# Fitting antibody side chains to a helical site on Group-specific protein

The site on Group-specific protein posed a problem of mixed chemistry: its helices place hydrophobic side chains beside charged groups and amides. An antibody Fv has to cover the former without leaving the latter short of hydrogen-bond partners. All structures and binding outcomes here came from a predictive model, not from measurement.

Target sequence: MYSTLQYFFKAYCTLSVHEEEIAEAMKEFLEQEEQENIQNLQEELLHICEDEAWEEGCVLAAKYGNRIWSLEETKNHLEIFMQLLHTKKA

Starting Fv: VH: QVQLVQSGAEVKKPGASVKVSCKGSGYDISAYAIHWVRQAPGQRLEWIGEILPLLNEPKYNQKFKGRVTLTVDISASTAYMELSSLRSEDTAVYYCARTKYIVILDIWGQGTLVTVSS VL: DVVMTQSPLSLPVTPGEPASISCRSSQSLLYSSDYYLLNWYLQKPGQSPQLLIYGASKRFSGVPDRFSGSGSGTDFTLKISRVEAEDVGVYYCMQGVQSPYTFGQGTKVEIK

Folding the sequences together gives this model.
């Protein structure tokens, strides 16, 4: 269950957030959220990437983020999220 | 086919600057961080820095602080590394590499030899 | 900086025999859960490095199954079950946990 990613889409990817602003939305999440939530998201994203569960990412983006992403778009966005999370931590 | 193609070899004098290009093809360059790594003759690989193209946010190895600048031109699908105030110990092969996920360098350029000599 | 130490630095092997390369880090490479940000690269003579293993133990696409990685914490191993002529080159471990990201000294594998 990807509850933290679900929360990110619901809280940070509102209808007023344009596609080119999604990476900035993740930066806002990193600035606003507690370390426990950030760690939970890291673990969820790693799990999606290792399992290649990109379709699950598409479903979450559509259901909670009101965005229709292709599998390739989903992979690209989630990989950018992983890079942002790691760059902040490292 | 996914590949990174770098600019050709350079010969420079001490105190000059060099700018190495790295053109990506076969994938969306904006979606993947580009890392720069160098290898002096007979030495280990050394990480120089990385840049996240979509956010234009570089991160540098502090060893090169103030001398290296990483940039990306997304419309040209090309990343650049500029190294200034060159010294003879900067003689090395410079590589660009794409990351998969986090610091997993899955695609490498062919390398660019930079020779610094008087 | 995280110091990465490889041994041996030179590894002459007889074709068809196994090879083992050690990589130790000055601090834990744990990223998340049981995931370690420790990668292995092979640099064949005259070529760019190429990715072999990521996450300490996961083979990159197209890498033959004679290559395997193991380890945890600060101690990691790359094994080649049967060395072939095409496996010659310098093997590097790399940590991705803490900037600046760092490589081991390299282990030169060659046919004796």
């Amino acid at each position: 269950m990807y509850s933290t990613l679900q929360y990110f889409f619901k809280a940070y990817c509102t209808l007023s957030v344009h596609e080119e602003e999604i990476a900035e939305a993740m930066k806002e999440f990193l600035e606003q959220e507690e370390q426990e939530n950030i760690q939970n998201l890291q673990e969820e994203l790693l799990h999606i990437c290792e399992d290649e569960a990109w379709e699950e990412g598409c479903v979450l983006a559509a259901k909670y983020g009101n965005r229709i992403w292709s599998l390739e778009e989903t992979k690209n966005h989630l990989e950018i999220f992983m890079q942002l999370l790691h760059t902040k931590k490292a | 086919q996914v590949q990174l193609v770098q600019s050709g070899a350079e010969v420079k004098k001490p105190g000059a600057s060099v700018k190495v290009s790295c053109k990506g093809s076969g994938y969306d360059i904006s979606a993947y961080a580009i890392h720069w790594v160098r290898q002096a003759p007979g030495q280990r690989l050394e990480w120089i820095g990385e840049i996240l193209p979509l956010l234009n946010e570089p991160k540098y190895n502090q060893k090169f602080k103030g001398r290296v600048t990483l940039t990306v031109d997304i419309s040209a699908s090309t990343a650049y590394m500029e190294l200034s105030s060159l010294r003879s110990e900067d003689t090395a092969v410079y590589y660009c590499a794409r990351t998969k996920y986090i610091v997993i360098l899955d695609i490498w350029g062919q390398g660019t030899l930079v020779t610094v000599s008087s | 900086d995280v110091v990465m130490t490889q041994s041996p630095l030179s590894l002459p092997v007889t074709p068809g025999e196994p090879a083992s390369i050690s990589c130790r880090s000055s601090q834990s490479l744990l990223y998340s859960s049981d995931y370690y940000l420790l990668n292995w690269y092979l640099q064949k003579p005259g070529q760019s490095p190429q990715l072999l293993i990521y996450g300490a133990s996961k083979r990159f696409s197209g890498v033959p199954d004679r290559f395997s990685g193991s380890g945890s914490g600060t101690d990691f191993t790359l094994k080649i079950s049967r060395v072939e002529a095409e496996d010659v080159g310098v093997y590097y471990c790399m940590q991705g946990v803490q900037s600046p990201y760092t490589f081991g000294q390299g282990t030169k594998v060659e046919i004796k």

Numbering is sequential along each chain. Antibody residues are marked VH or VL, and unmarked residues belong to the target. Each trial was compared with the parent sequence, the best design at that point, and only improvements were carried forward.

## Trial 1: VH Glu57→Ile

VH Glu57, in CDR-H2, formed a salt bridge with Lys27. With isoleucine in its place, predicted affinity held. The new side chain only grazed Leu84, while VH Lys59 gained packing against Thr87. The salt bridge appeared dispensable.

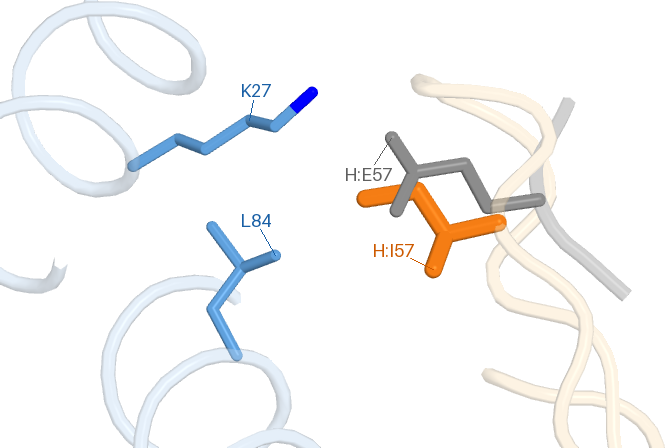
VH Glu57→Ile, with the old side chain in gray, the new one in orange, and target Lys27 and Leu84 in blue. The close-ups each come from a single predicted structure, whose polar contacts are dashed; the text follows the consensus of the predictions, so the two can differ.

## Trial 2: VH Ala33→Ser

VH Ala33, in CDR-H1, hydrogen-bonded to Gln83 through its backbone. For the serine variant, modelled association was on par with the parent sequence. Serine added a side-chain bond to Gln83, perhaps just repaying the cost of desolvating its hydroxyl.

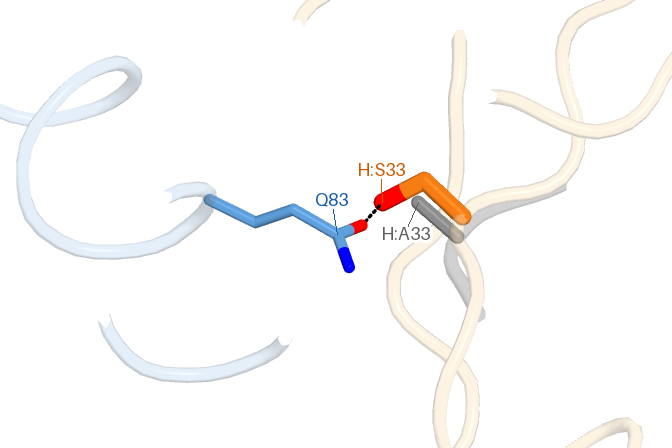
VH Ala33→Ser beside target Gln83.

## Trial 3: VH Glu50→Arg

VH Glu50, in CDR-H2, lightly brushed Thr87. The mutation merited attention because it severely impaired predicted binding. No reliable pose emerged, so either charge reversal or added bulk could have been responsible.

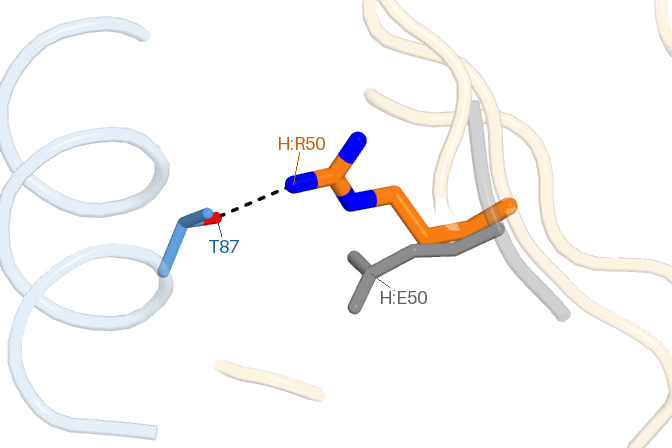
VH Glu50→Arg with target Thr87.

## Trial 4: VH Ala31→Ser

VH Ala31, in CDR-H1, rested against Asn76 and bonded to Gln83 through its backbone. After the mutation, computed affinity stayed level. The bond survived, but the Asn76 packing disappeared, as did that of VH Tyr101 against Met82, apparently at little cost.

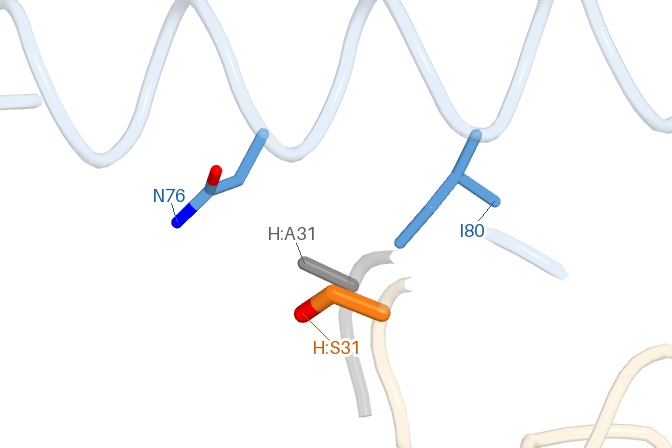
VH Ala31→Ser near target Asn76 and Ile80.

## Trial 5: VH Ala31→Lys

The same alanine beside Asn76 became a long, charged lysine. Predicted association matched that of the parent sequence. Lysine merely skimmed Asn76, Ile80 and Gln83, suggesting that it stayed largely in solvent.

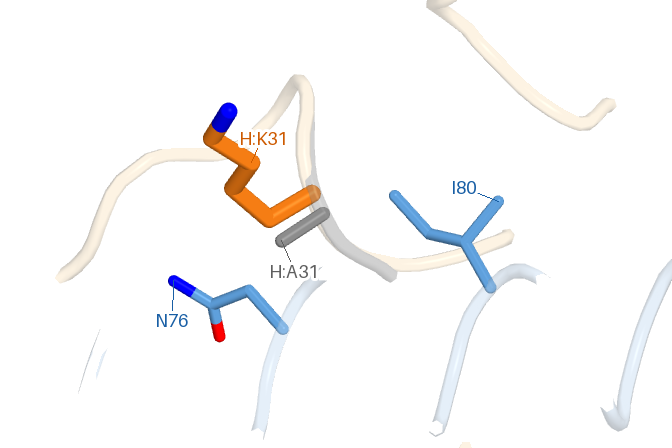
VH Ala31→Lys near target Asn76 and Ile80.

## Trial 6: VH Glu57→Gln

The glutamate paired with Lys27 became a neutral amide. This was worth noting because it impaired modelled binding. No dependable pose was obtained, and losing the salt bridge could not alone explain the result, since isoleucine had been tolerated.

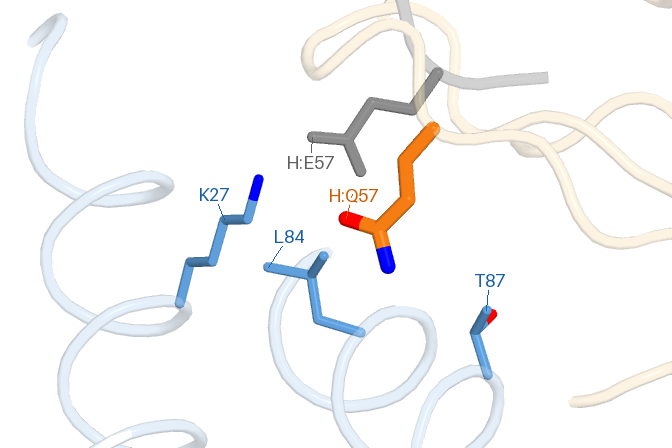
VH Glu57→Gln with target Lys27, Leu84 and Thr87.

## Trial 7: VH Tyr101→Asp

VH Tyr101, in CDR-H3, lay against Cys49, Glu79 and Met82 and hydrogen-bonded to the Cys49 backbone. As a result of the mutation, predicted affinity decreased. The pose was uncertain, but removing a ring and placing negative charge near Glu79 were plausible causes.

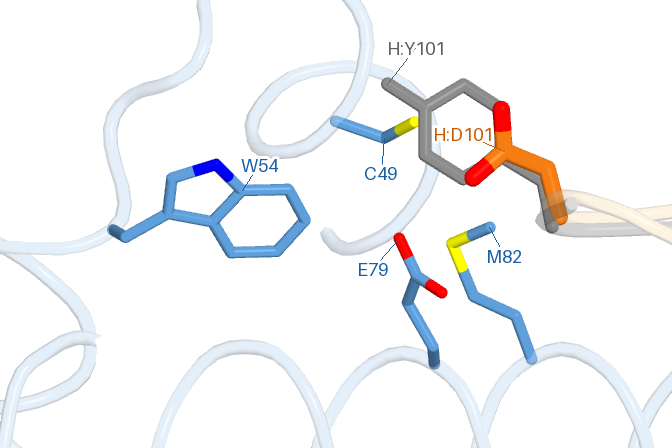
VH Tyr101→Asp with target Cys49, Trp54, Glu79 and Met82.

## Trial 8: VH Thr99→Leu

VH Thr99, in CDR-H3, packed against Gln83. For the leucine variant, computed association was comparable to the parent's. Leucine kept that contact and VH Val103 reached His86, yet the extra packing seemed to bring no net benefit.

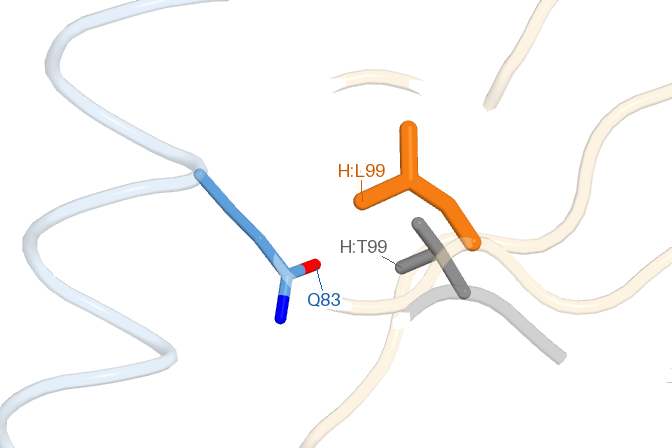
VH Thr99→Leu beside target Gln83.

## Trial 9: VH Asp28→Ala

VH Asp28, in CDR-H1, made glancing contact with Asn76. Expected affinity held after truncation to alanine. The new residue had no persistent target contact, consistent with a peripheral position.

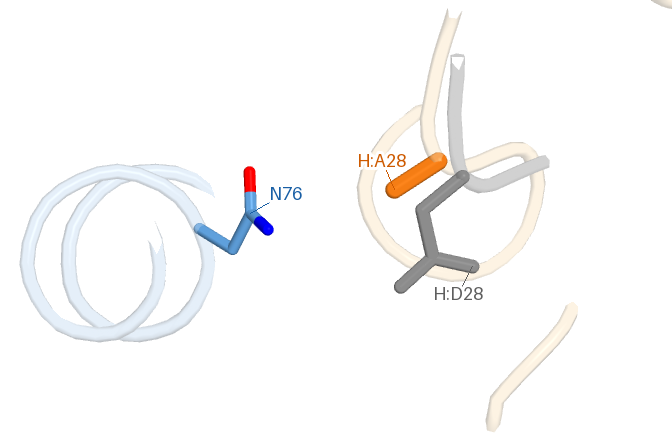
VH Asp28→Ala near target Asn76.

## Trial 10: VH Thr99→Asn

The threonine against Gln83 became asparagine. This variant's predicted association was favored over the parent sequence, and the mutation was kept.

Asparagine itself only brushed Glu79 and Gln83. Around it, VH Tyr32 packed against Glu79, the VH Tyr101 backbone bonded to Glu79, and VH Asp28 bonded to Asn76. VH Lys59 lost its bond to the Thr87 backbone, and VL Tyr31 left His86. The gain was probably indirect, arising from how the neighboring loops settled.

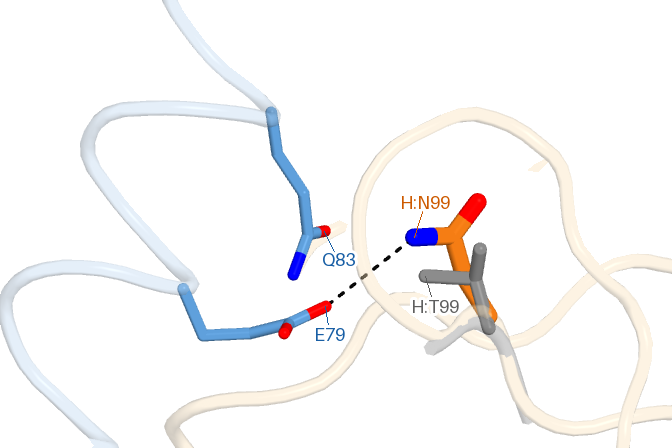
VH Thr99→Asn with target Glu79 and Gln83.

## Trial 11: VH Tyr101→Trp

VH Tyr101 now contacted Cys49, Trp54 and Met82, with its backbone bonded to Glu79. Tryptophan was worth a look because it left predicted binding about the same. It retained Cys49 and the backbone bond but traded Trp54 and Met82 for target Glu50, seemingly an even exchange.

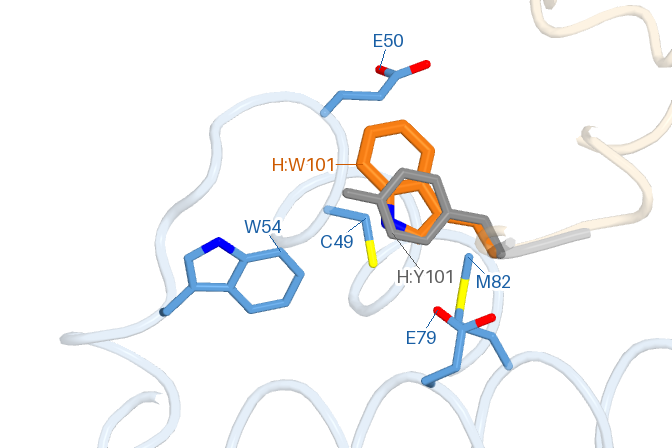
VH Tyr101→Trp with target Cys49, Glu50, Trp54, Glu79 and Met82.

## Trial 12: VH Ala31→Tyr

In this parent, VH Ala31 touched Asn76 and Ile80, and its backbone bonded to Gln83. As a result of the mutation, modelled affinity increased, and tyrosine was carried forward.

The ring covered Asn76 and Ile80, and VH Leu52 also reached Ile80, although the backbone bond and the bond from VH Asp28 to Asn76 dropped out. Better burial of Ile80 may explain a gain that neither serine nor lysine had supplied.

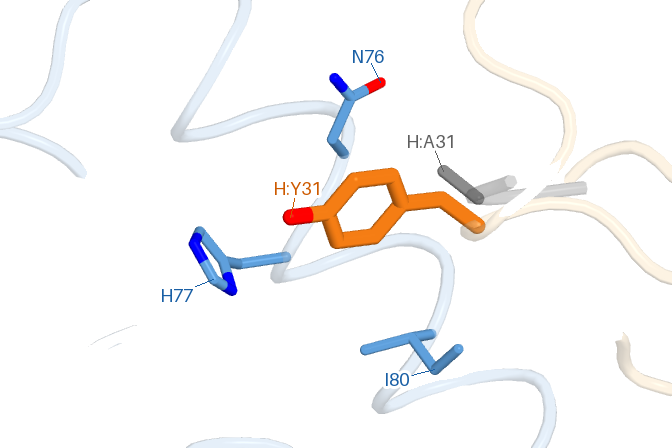
VH Ala31→Tyr with target Asn76, His77 and Ile80.

## Trial 13: VH Ala33→Met

VH Ala33 now only grazed Gln83. With methionine, predicted association was on par with the parent sequence. The new residue packed against Gln83 and bonded to it through the backbone, but VH Leu52 lost its Gln83 contact, possibly cancelling the benefit.

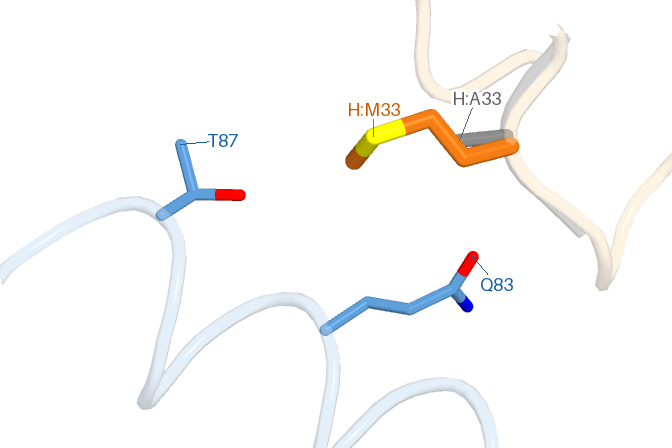
VH Ala33→Met near target Gln83 and Thr87.

## Trial 14: VL Ser32→Val

VL Ser32, in CDR-L1, had faint contacts with Glu43 and Leu46. Valine deserved notice because it improved computed binding, and it joined the parent sequence.

Valine packed against Glu43, as did VL Tyr31 against Gln42, VL Tyr35 against target Glu50, and VH Lys59 against Thr87. This closer fit apparently outweighed the loss of hydrogen bonds from the VL Ser33 backbone to Glu43 and from VL Tyr101 to His86.

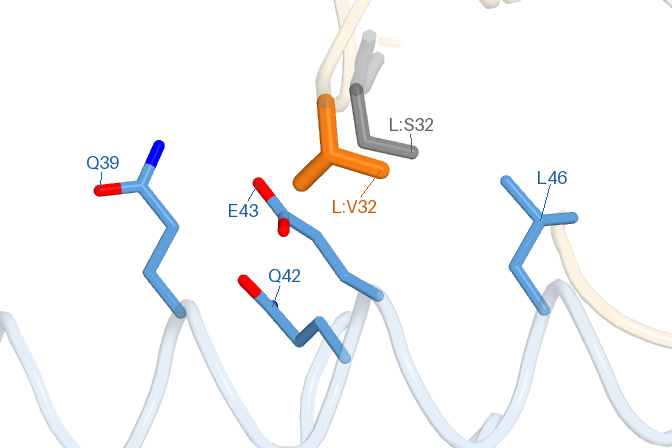
VL Ser32→Val with target Gln39, Gln42, Glu43 and Leu46.

## Trial 15: VH Leu52→Asp

VH Leu52, in CDR-H2, sat against Ile80 and Gln83. With aspartate, predicted affinity fell. The carboxylate scarcely reached Ile80 and Leu84, VH Leu54 lost Ile80, and VH Tyr101 lost Trp54. New contacts, including a salt bridge from VH Glu57 to Lys88, did not compensate. A charge probably suited this hydrophobic patch poorly.

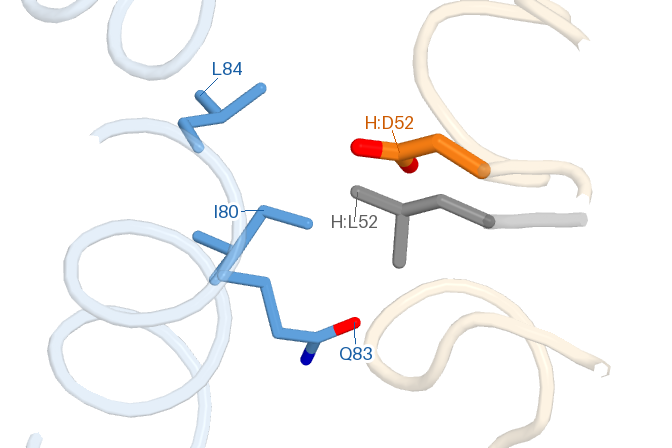
VH Leu52→Asp with target Ile80, Gln83 and Leu84.

## Trial 16: VH Ala33→Met

Methionine was tried in the newer parent, where the VH Ala33 backbone again bonded to Gln83. Modelled association was level with the parent's. Methionine kept the bond and packed against Gln83 while VH Asn99 lost that contact, again suggesting a trade between neighbors.

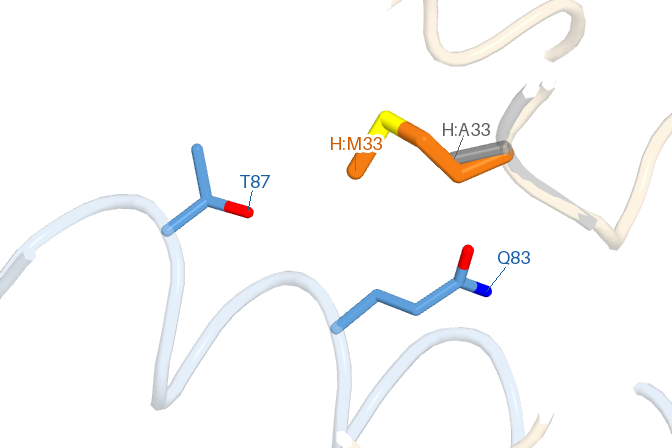
VH Ala33→Met beside target Gln83 and Thr87.

## Trial 17: VH Ile102→Val

VH Ile102, in CDR-H3, leaned on Met82 and His86. Shortening it was informative because predicted binding hardly moved. Valine retained both contacts, so the extra carbon appeared unnecessary.

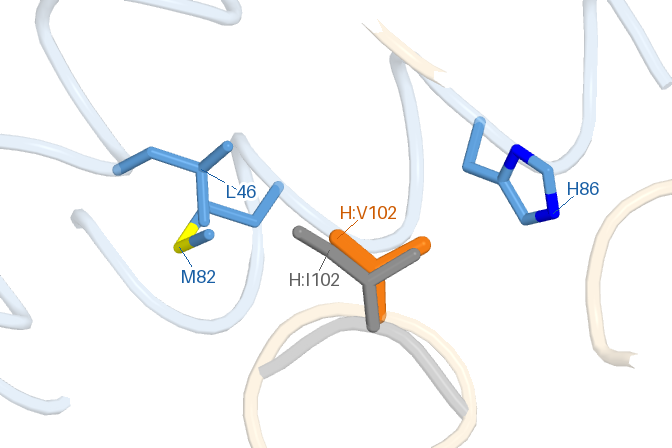
VH Ile102→Val with target Leu46, Met82 and His86.

## Trial 18: VH Tyr101→His

VH Tyr101 still contacted Cys49, Trp54 and Met82, with its backbone bonded to Glu79. As a result of the mutation, predicted affinity rose, and histidine was kept.

Histidine gave up Trp54, preserved the other contacts, and added packing and a side-chain hydrogen bond with Glu79. VL Tyr31 regained His86, and VL Ser99 formed a backbone-to-backbone bond with Ala90. The imidazole likely helped by combining ring packing with a donor placed to reach Glu79.

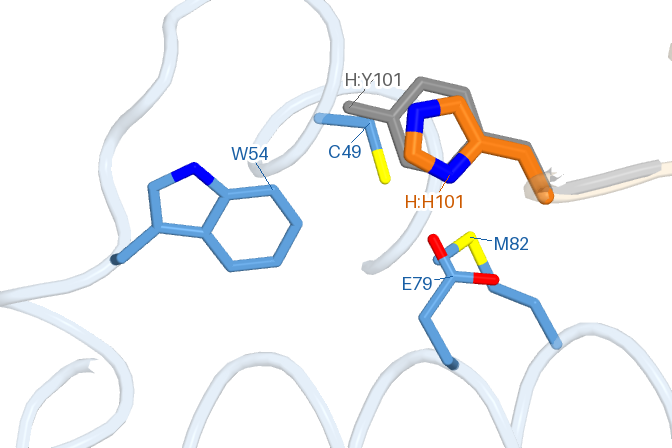
VH Tyr101→His with target Cys49, Trp54, Glu79 and Met82.

## VH Ala31→Tyr + VH Thr99→Asn + VH Tyr101→His + VL Ser32→Val

This combination ranked best in the series, with predicted binding far better than that of the starting Fv.

Final Fv: VH: QVQLVQSGAEVKKPGASVKVSCKGSGYDISYYAIHWVRQAPGQRLEWIGEILPLLNEPKYNQKFKGRVTLTVDISASTAYMELSSLRSEDTAVYYCARNKHIVILDIWGQGTLVTVSS VL: DVVMTQSPLSLPVTPGEPASISCRSSQSLLYVSDYYLLNWYLQKPGQSPQLLIYGASKRFSGVPDRFSGSGSGTDFTLKISRVEAEDVGVYYCMQGVQSPYTFGQGTKVEIK

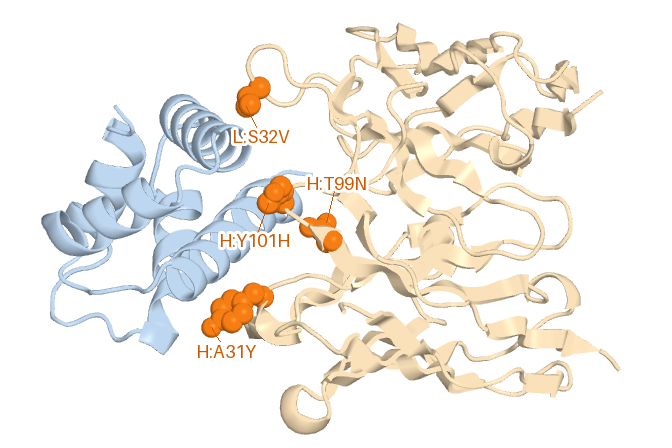
The final complex, with the target in pale blue, the Fv in pale orange, and side chains that differ from the start as orange spheres.

## What this target wants from a binder

The predictions favored close coverage of the helix bearing Asn76 through His86. Ile80 was best served by an aromatic ring at VH 31 and a hydrophobic residue at VH 52. Near Glu79, the preferred residues were asparagine at VH 99 and a compact hydrogen-bonding ring, histidine, at VH 101. Met82 and His86 accepted isoleucine or valine at VH 102, while CDR-H1 backbone groups bonded to Gln83. Against Glu43, valine was favored over serine at VL 32.

The predictions disfavored aspartate at VH 52 or VH 101, glutamine at VH 57, and especially arginine at VH 50. Extra bulk at VH 33 or VH 101 brought no expected gain, so matching each side chain to the local chemistry appeared to matter more than enlarging it.